Scientist: The target is a coil containing protein from unclassified Caudoviricetes.

Target sequence: MKVEELLKQKASIESKIGSIDRAIHQLEAHSPVTVTVEVYANGGSNRSELSVEDVITAQNSRKTKLEEALEPINKKLDAIELMLNS

Starting binder: SFADRLRRALRNGDLDLAKQIARDFAREQTKKKPGLTVYIFIFEIDDGGTTIILIIIIIVDPEENTITMEIFSNDPEIESFDFDPEEMLAIVQ

Predicted structure:
Amino acid sequence: MKVEELLKQKASIESKIGSIDRAIHQLEAHSPVTVTVEVYANGGSNRSELSVEDVITAQNSRKTKLEEALEPINKKLDAIELMLNS
Amino acid sequence: SFADRLRRALRNGDLDLAKQIARDFAREQTKKKPGLTVYIFIFEIDDGGTTIILIIIIIVDPEENTITMEIFSNDPEIESFDFDPEEMLAIVQ
């Protein structure tokens, strides 16, 4: 367990969270937003409309998972900090 | 490549052509390999009379067990956004 590796993992996760926050901010700041999905399979296609709220919910779910991944990393870094300061 | 043609259409402001290029690509891919499913997410954002478009293409190949994603926008900041293809697919079902 290297401190350098933990710091790299933390920075990577925080960068992804920042990107998600920017995406959510753009979707919330602009109105109206129209979201459609088209599905192509077996020689056919169909189209349906999605709510922006569902897209934002999916992005928030991903953010939550990333925030949960930070918790053990921060605990390890805090433990290392205490050891070095004692 | 279709990606280059799609991006050129976006840069030229031809959003209908960009959508058509994406649709043509999806039809061609699923015809060439019948087990593929191609999802095209189209976000159209009205920013004070200007349309910002985001096109996300996700290809699911169950034979190869792969999911690939390409993102296109006429706004460079939005094109740099990080989406998770599995989270986007979860929205559909």

Colleague: All the structures and changes in binding discussed here are predictions, not measurements.

Scientist: What do R27Y, F41Q and E87R do to the starting binder?

Colleague: Predicted affinity decreases sharply, and no reliable bound structure emerges. In the starting binder, Arg27 rests on target Tyr40, Phe41 meets target Val37 and Leu50, and Glu87 forms a salt bridge with target Lys65. Glutamine would put a polar group against a hydrophobic patch, and arginine would reverse the charge near that lysine. Either could contribute.

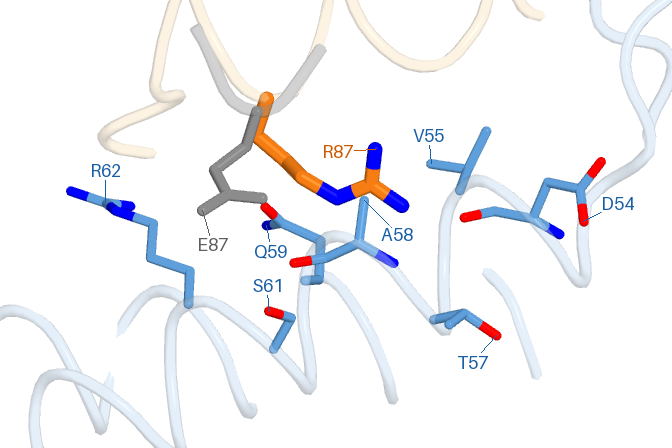
E87R, with the variant overlaid on the earlier pose, shows the old side chain in gray, the new in orange, and target residues including Ala58 and Arg62 in blue. Dashes in these pictures mark polar contacts in a single prediction; some don't hold up in repeat predictions, and the text doesn't count them.

Scientist: How about Y39H, I45D and D47N, along the binder's first strand?

Colleague: That trial ranks worse than the start. His39 keeps the tyrosine's contact with target Val39. But Ile45 lies against target His30 and Val33, whereas Asp45 only grazes the target, and Asn47 loses the aspartate's contact with His30. Replacing a hydrophobic side chain with a charge probably loosens this end of the strand.

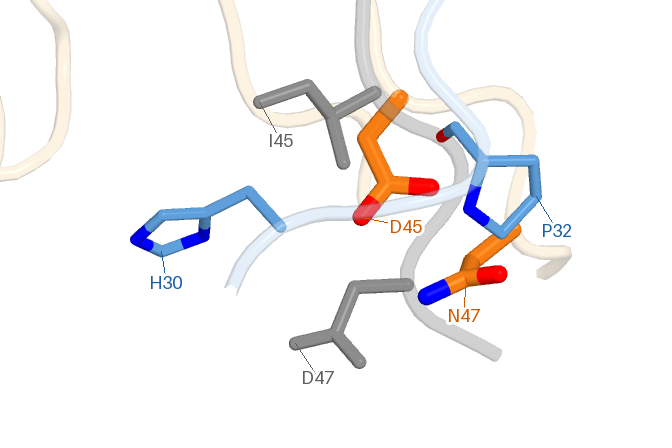
I45D and D47N near target His30 and Pro32, with the old binder overlaid on the new pose.

Scientist: And T37L, I40R and F81N?

Colleague: They underperform in silico. Binder Arg40 keeps the backbone hydrogen bond to target Glu38 and adds a salt bridge, but gives up isoleucine's packing on target Tyr40. Leu37 touches target Ala41 less than threonine does. Of the target's Arg22, Ala23 and Gln26, all covered by Phe81, Asn81 keeps only Ala23. The new charge pair apparently cannot repay the lost packing.

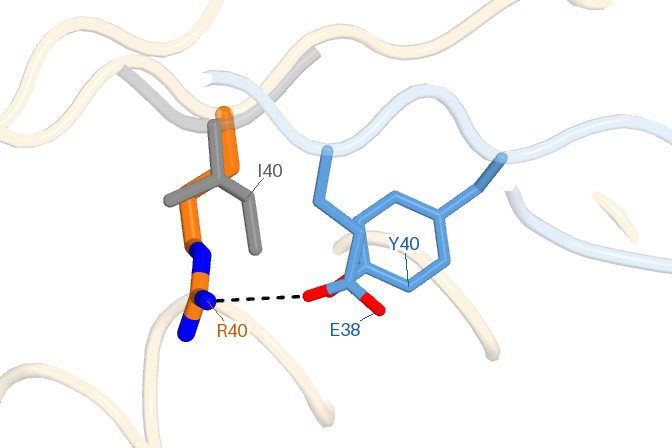
I40R beside target Glu38 and Tyr40.

Scientist: What comes of P34L with E77F?

Colleague: The ranking hardly moves. Binder Leu34 loses proline's faint touch on target Asn42, while Phe77 settles against target Gln26, which the glutamate only brushes. Neither mutation is kept.

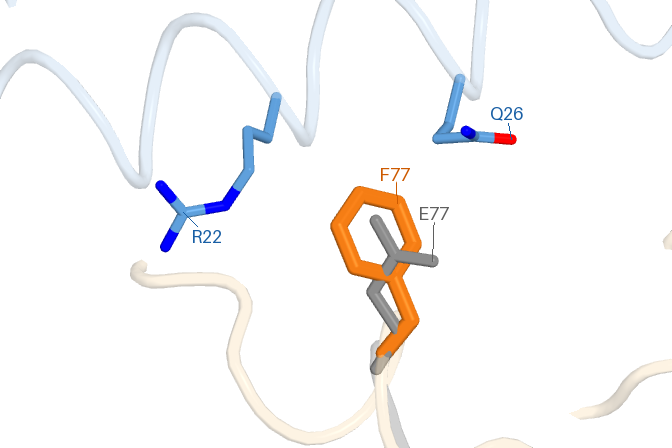
E77F with target Arg22 and Gln26.

Scientist: Suppose the mutations are R23H and I91A?

Colleague: The binder is predicted to bind more weakly. His23 hydrogen-bonds to target Tyr40 but lacks arginine's salt bridge to target Glu38. In the binder's fourth helix, Ile91 reaches target Leu50, Asp54, Val55 and Ala58, a patch that alanine scarcely meets. The bridge from binder Asp82 to target Arg62 also goes. This trial cannot separate those losses.

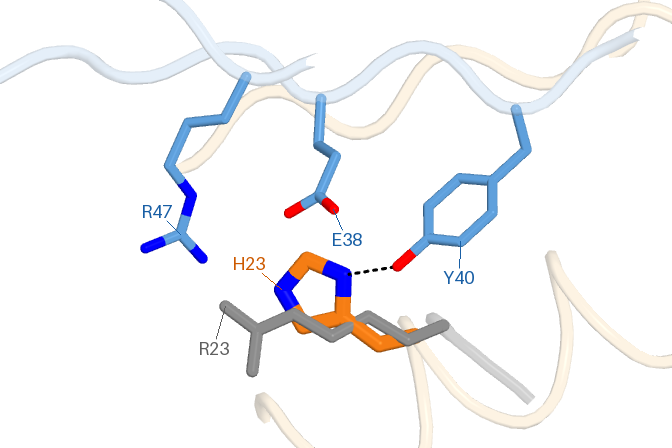
R23H among target Glu38, Tyr40 and Arg47.

Scientist: What about A26V and E87I?

Colleague: Predicted affinity is about the same, so the start remains the running best. Binder Val26 sits on target Tyr40 as alanine does. Ile87 trades the salt bridge with target Lys65 for packing on target Ala58 and Arg62, which suggests that the bridge is replaceable.

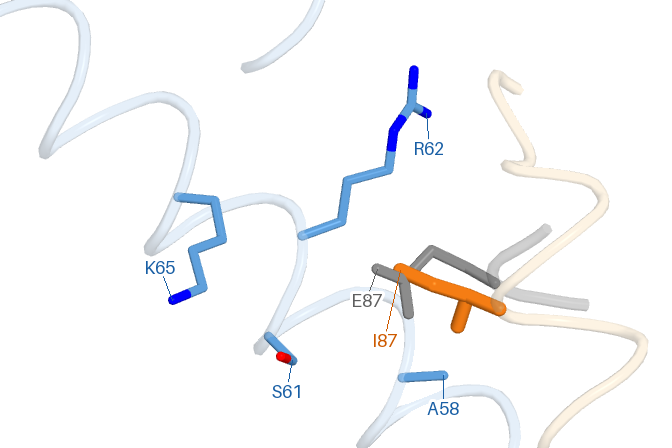
E87I with target Ala58, Ser61, Arg62 and Lys65.

Scientist: How do I45M, D47K and F81I fare?

Colleague: They rank better, and all three carry forward into a new running best. Binder Met45 still meets target His30 and Val33, and Lys47 still meets His30. In the loop, Ile81 holds target Ala23 and Gln26 but releases Arg22, while binder Phe83 shifts from target Gln59 to Ala23. Binder Asp82 and Glu87 lose their salt bridges. These contacts don't readily explain the gain, and no single mutation can be credited.

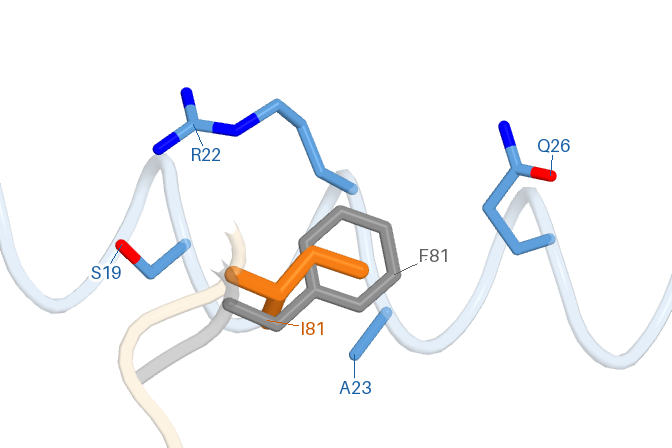
F81I alongside target Ser19, Arg22, Ala23 and Gln26.

Scientist: From there, what do D46T, K47R and D82E do?

Colleague: They rank level with the running best and aren't kept. Binder Thr46, like the aspartate, only skims the target near His30, and Arg47 leans on that histidine as lysine does. The longer Glu82 makes fuller contact with target Ser19, to no evident benefit.

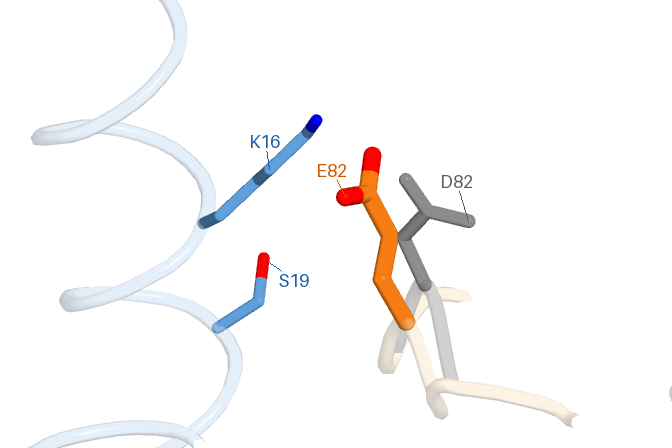
D82E near target Lys16 and Ser19.

Scientist: And T30I with F83I?

Colleague: Predicted affinity decreases. Binder Ile30 extends threonine's contact with target Tyr40 to Ala41 and Asn42, but binder Thr37 loses its own hold on Ala41. Ile83 finds no stable partner, whereas phenylalanine reaches target Ala23, and the hydrogen bond from binder Glu77 to target Gln26 disappears. The ring's reach may matter, though either mutation could be responsible.

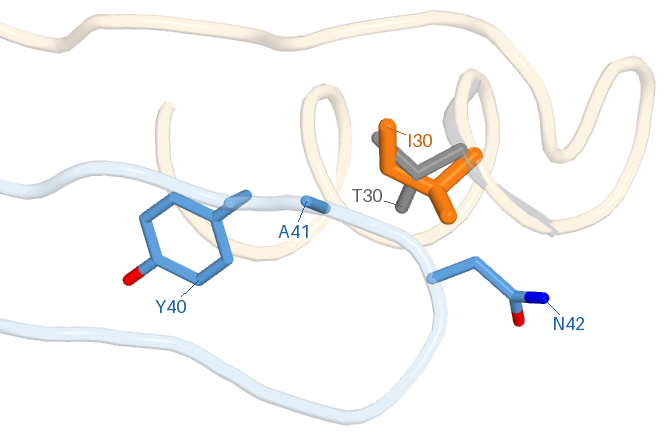
T30I beside target Tyr40, Ala41 and Asn42.

Scientist: What happens with A26L, T30V and M45H?

Colleague: That design ranks far worse, and its placement on the target is too uncertain to read. In the running best, binder Ala26 and Thr30 both touch target Tyr40 from the second helix, and Met45 lies on target His30 and Val33. Leucine might crowd the tyrosine, or histidine might fit less well than flexible, nonpolar methionine.

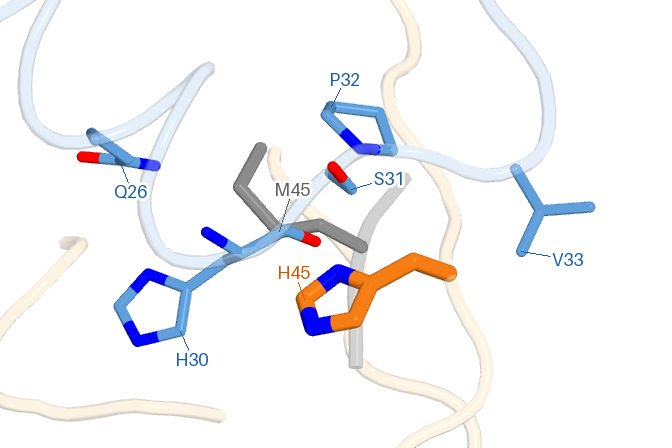
M45H with target Gln26, His30, Pro32 and Val33.

Scientist: What about Y39E and I40V?

Colleague: There is little change in silico, and the running best stands. Binder Glu39 still contacts target Val39. Val40 preserves both the backbone bond to target Glu38 and the packing on target Tyr40. Valine is branched and suited to strands, like isoleucine, which may explain why it is tolerated.

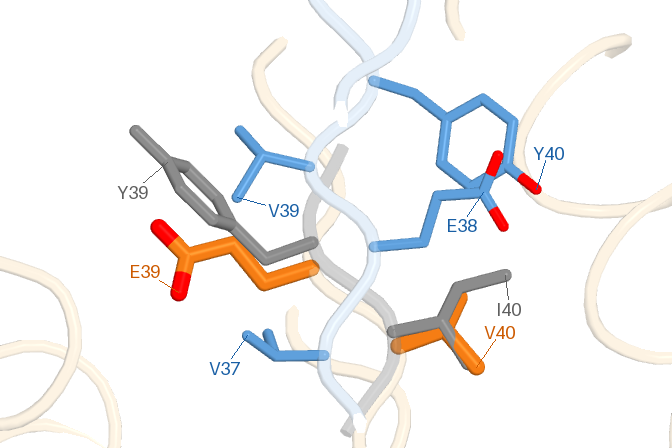
I40V and Y39E opposite target Val37, Glu38, Val39 and Tyr40.

Scientist: How does the trial with F43Y, E44P and E87A turn out?

Colleague: It underperforms in silico. Binder Phe43 sits among target Leu27, Val33, Val35 and Val55, while tyrosine keeps only Leu27 and Val35, perhaps because its hydroxyl is ill suited to that hydrophobic site. Proline has no amide hydrogen to donate, and Pro44 loses the backbone bond to target Thr34. Ala87 keeps contact with target Arg62 and adds Ile20, so the strand mutations are the likelier cause.

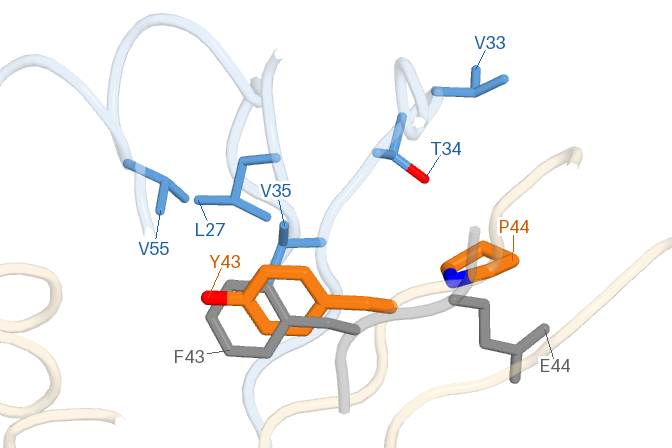
F43Y and E44P with target Leu27, Val33, Thr34, Val35 and Val55.

Scientist: And P34H, V38R and E77D?

Colleague: Predicted binding is essentially unchanged, so none is kept. Binder Arg38 retains valine's backbone bond to target Tyr40 and adds packing there, while binder Thr30 loses contact with that residue. The shorter Asp77 gives up a hydrogen bond to target Gln26, and His34 loses a glancing contact with target Asn42. Gains and losses may cancel.

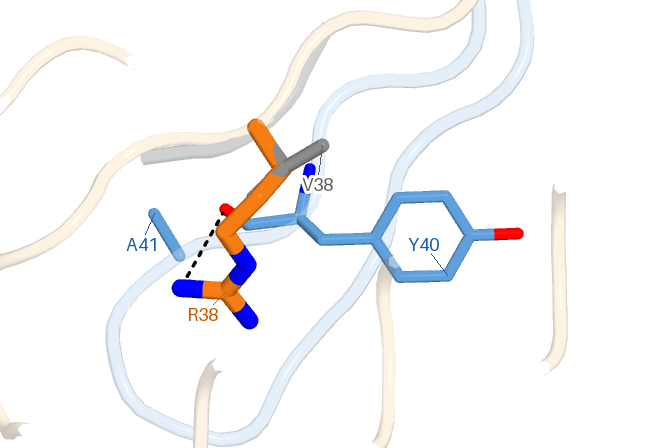
V38R next to target Tyr40 and Ala41.

Scientist: What if I40V is paired with F43H?

Colleague: It is predicted to bind far more weakly, with no dependable model of the complex. Since I40V is tolerated alongside Y39E, suspicion falls on F43H. Histidine is smaller and more polar than phenylalanine, and probably a poor match for the target's cluster of Leu27, Val33, Val35 and Val55.

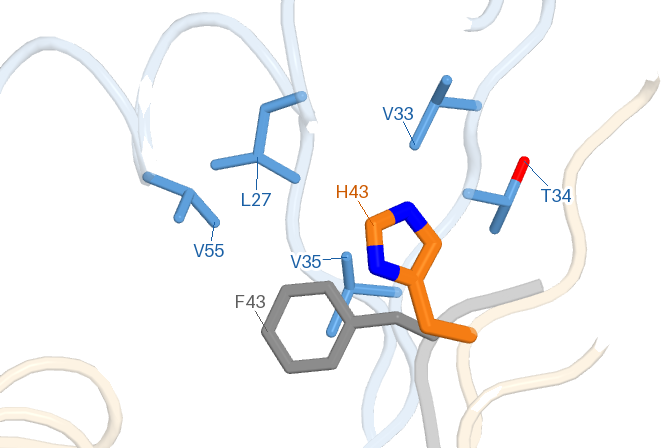
F43H amid target Leu27, Val33, Val35 and Val55.

Scientist: What do R23K, R27L and I78N give?

Colleague: A design that ranks worse. Binder Lys23 keeps the salt bridge to target Glu38 and avoids arginine's close approach to the positive target Arg47, and Leu27 still rests on target Tyr40. The clearer loss is around target Gln26: Asn78 only grazes it where isoleucine packs, and binder Glu77 no longer hydrogen-bonds to it. Binder Phe41 also leaves target Leu50. I78N is a plausible cause, but it isn't isolated.

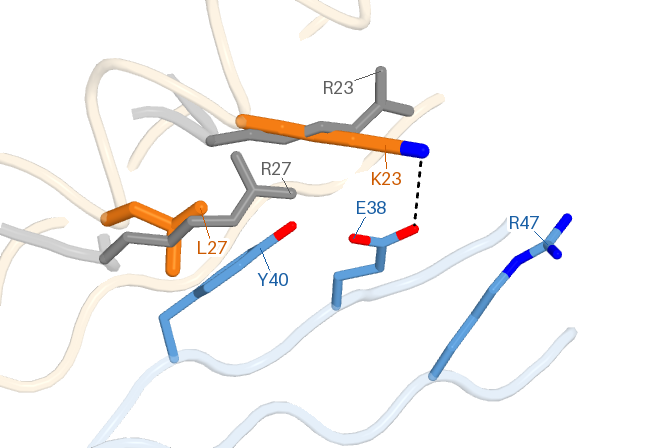
R23K and R27L near target Glu38, Tyr40 and Arg47.

Scientist: How about E87A together with I91A?

Colleague: Predicted affinity increases, and both mutations join the running best. Binder Glu87 packs only against target Arg62, whereas Ala87 also meets Ile20 and Gln59. Ala91 keeps target Val55 and releases Ala58. Elsewhere, binder Glu86 gains target Arg62, Ile78 gains target His30, and Phe43 gains target Pro32. Smaller side chains may let the fourth helix settle closer. Each mutation also appears in an earlier trial that ranks worse, so the accompanying residues seem to matter.

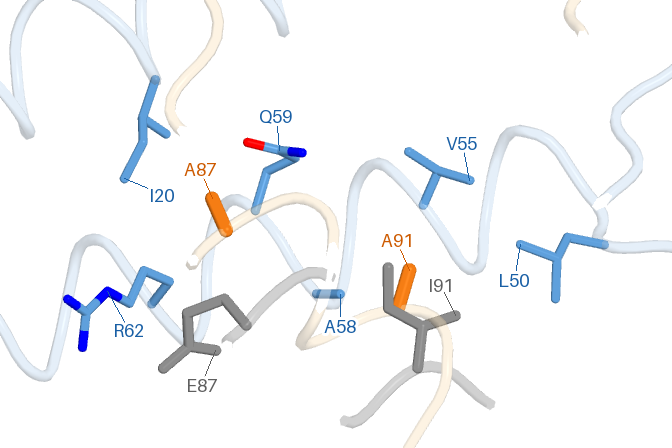
E87A and I91A facing target Ile20, Leu50, Val55, Ala58, Gln59 and Arg62.

Scientist: On that design, what do I40V, E44Q and D46E do?

Colleague: They rank about the same and are left out. Binder Val40 again preserves isoleucine's contacts, Gln44 keeps the backbone bonds to target Val33 and Thr34, and Glu46 stays at the fringe as aspartate does. Position 44 appears to contribute through its backbone rather than its charge.

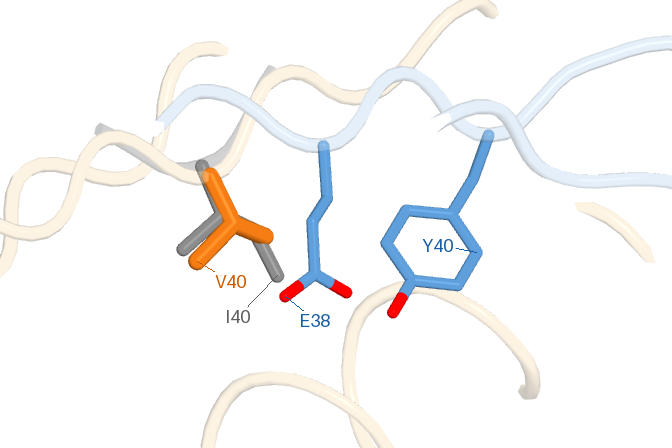
I40V with target Glu38 and Tyr40.

Scientist: And A26V with A87R?

Colleague: That pair underperforms by a wide margin in silico. Binder Val26 still touches target Tyr40, although binder Arg23 no longer does. Arg87 lies on target Ala58 and Arg62, loses alanine's contacts with Ile20 and Gln59, and brings a positive charge near target Lys65. A26V is tolerated alongside E87I, so arginine's charge and length are the likelier problem, consistent with the first trial.

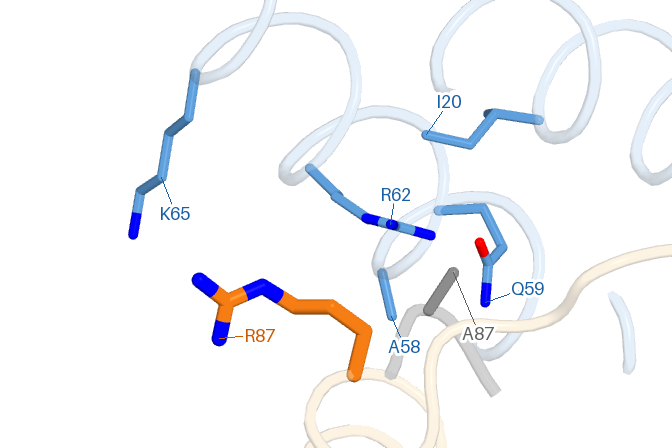
A87R among target Ile20, Ala58, Gln59, Arg62 and Lys65.

Scientist: Which design is best overall?

Colleague: The one carrying I45M, D47K, F81I, E87A and I91A. It ranks far better than the start, and its interface is predicted with confidence.

Final binder: SFADRLRRALRNGDLDLAKQIARDFAREQTKKKPGLTVYIFIFEMDKGGTTIILIIIIIVDPEENTITMEIFSNDPEIESIDFDPEAMLAAVQ

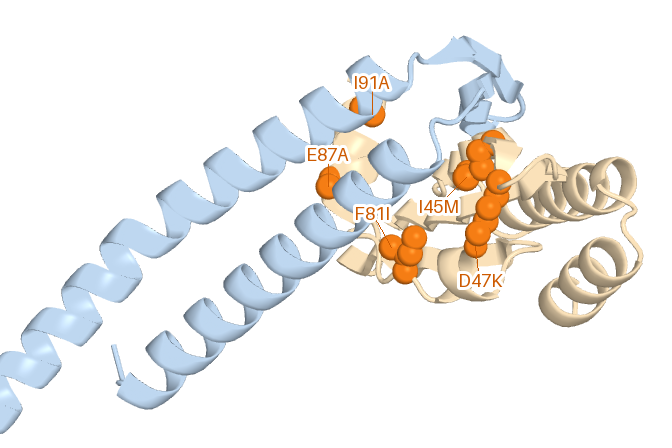
The whole final complex, with the target in pale blue, the binder in pale orange, and side chains that differ from the start as orange spheres.

Scientist: So what does this target want from a binder?

Colleague: The predictions favor a strand paired with the target's own, with backbone bonds from binder positions 38, 40, 42 and 44 to target Tyr40, Glu38, Thr36, Thr34 and Val33. That strand carries hydrophobic side chains: Phe41 on target Val37 and Leu50, Phe43 among target Leu27, Val35 and Val55, and methionine or isoleucine at 45 beside target His30.

Around target Tyr40, they favor isoleucine or valine at binder position 40 and a small residue at 26, with binder Arg23 pairing with target Glu38. Against the target's helices, the best design places nonpolar Ile78, Ile81 and Phe83, along with alanines at 87 and 91. Binder positions 34, 39 and 46 look more forgiving.

The predictions argue against a polar ring at binder position 43, proline at 44 and arginine at 87, and more tentatively against polar replacements at 41, 45, 78 and 81. All of these are inferences from combined mutations, but they suggest that strand pairing and close nonpolar packing matter more to predicted binding here than extra salt bridges.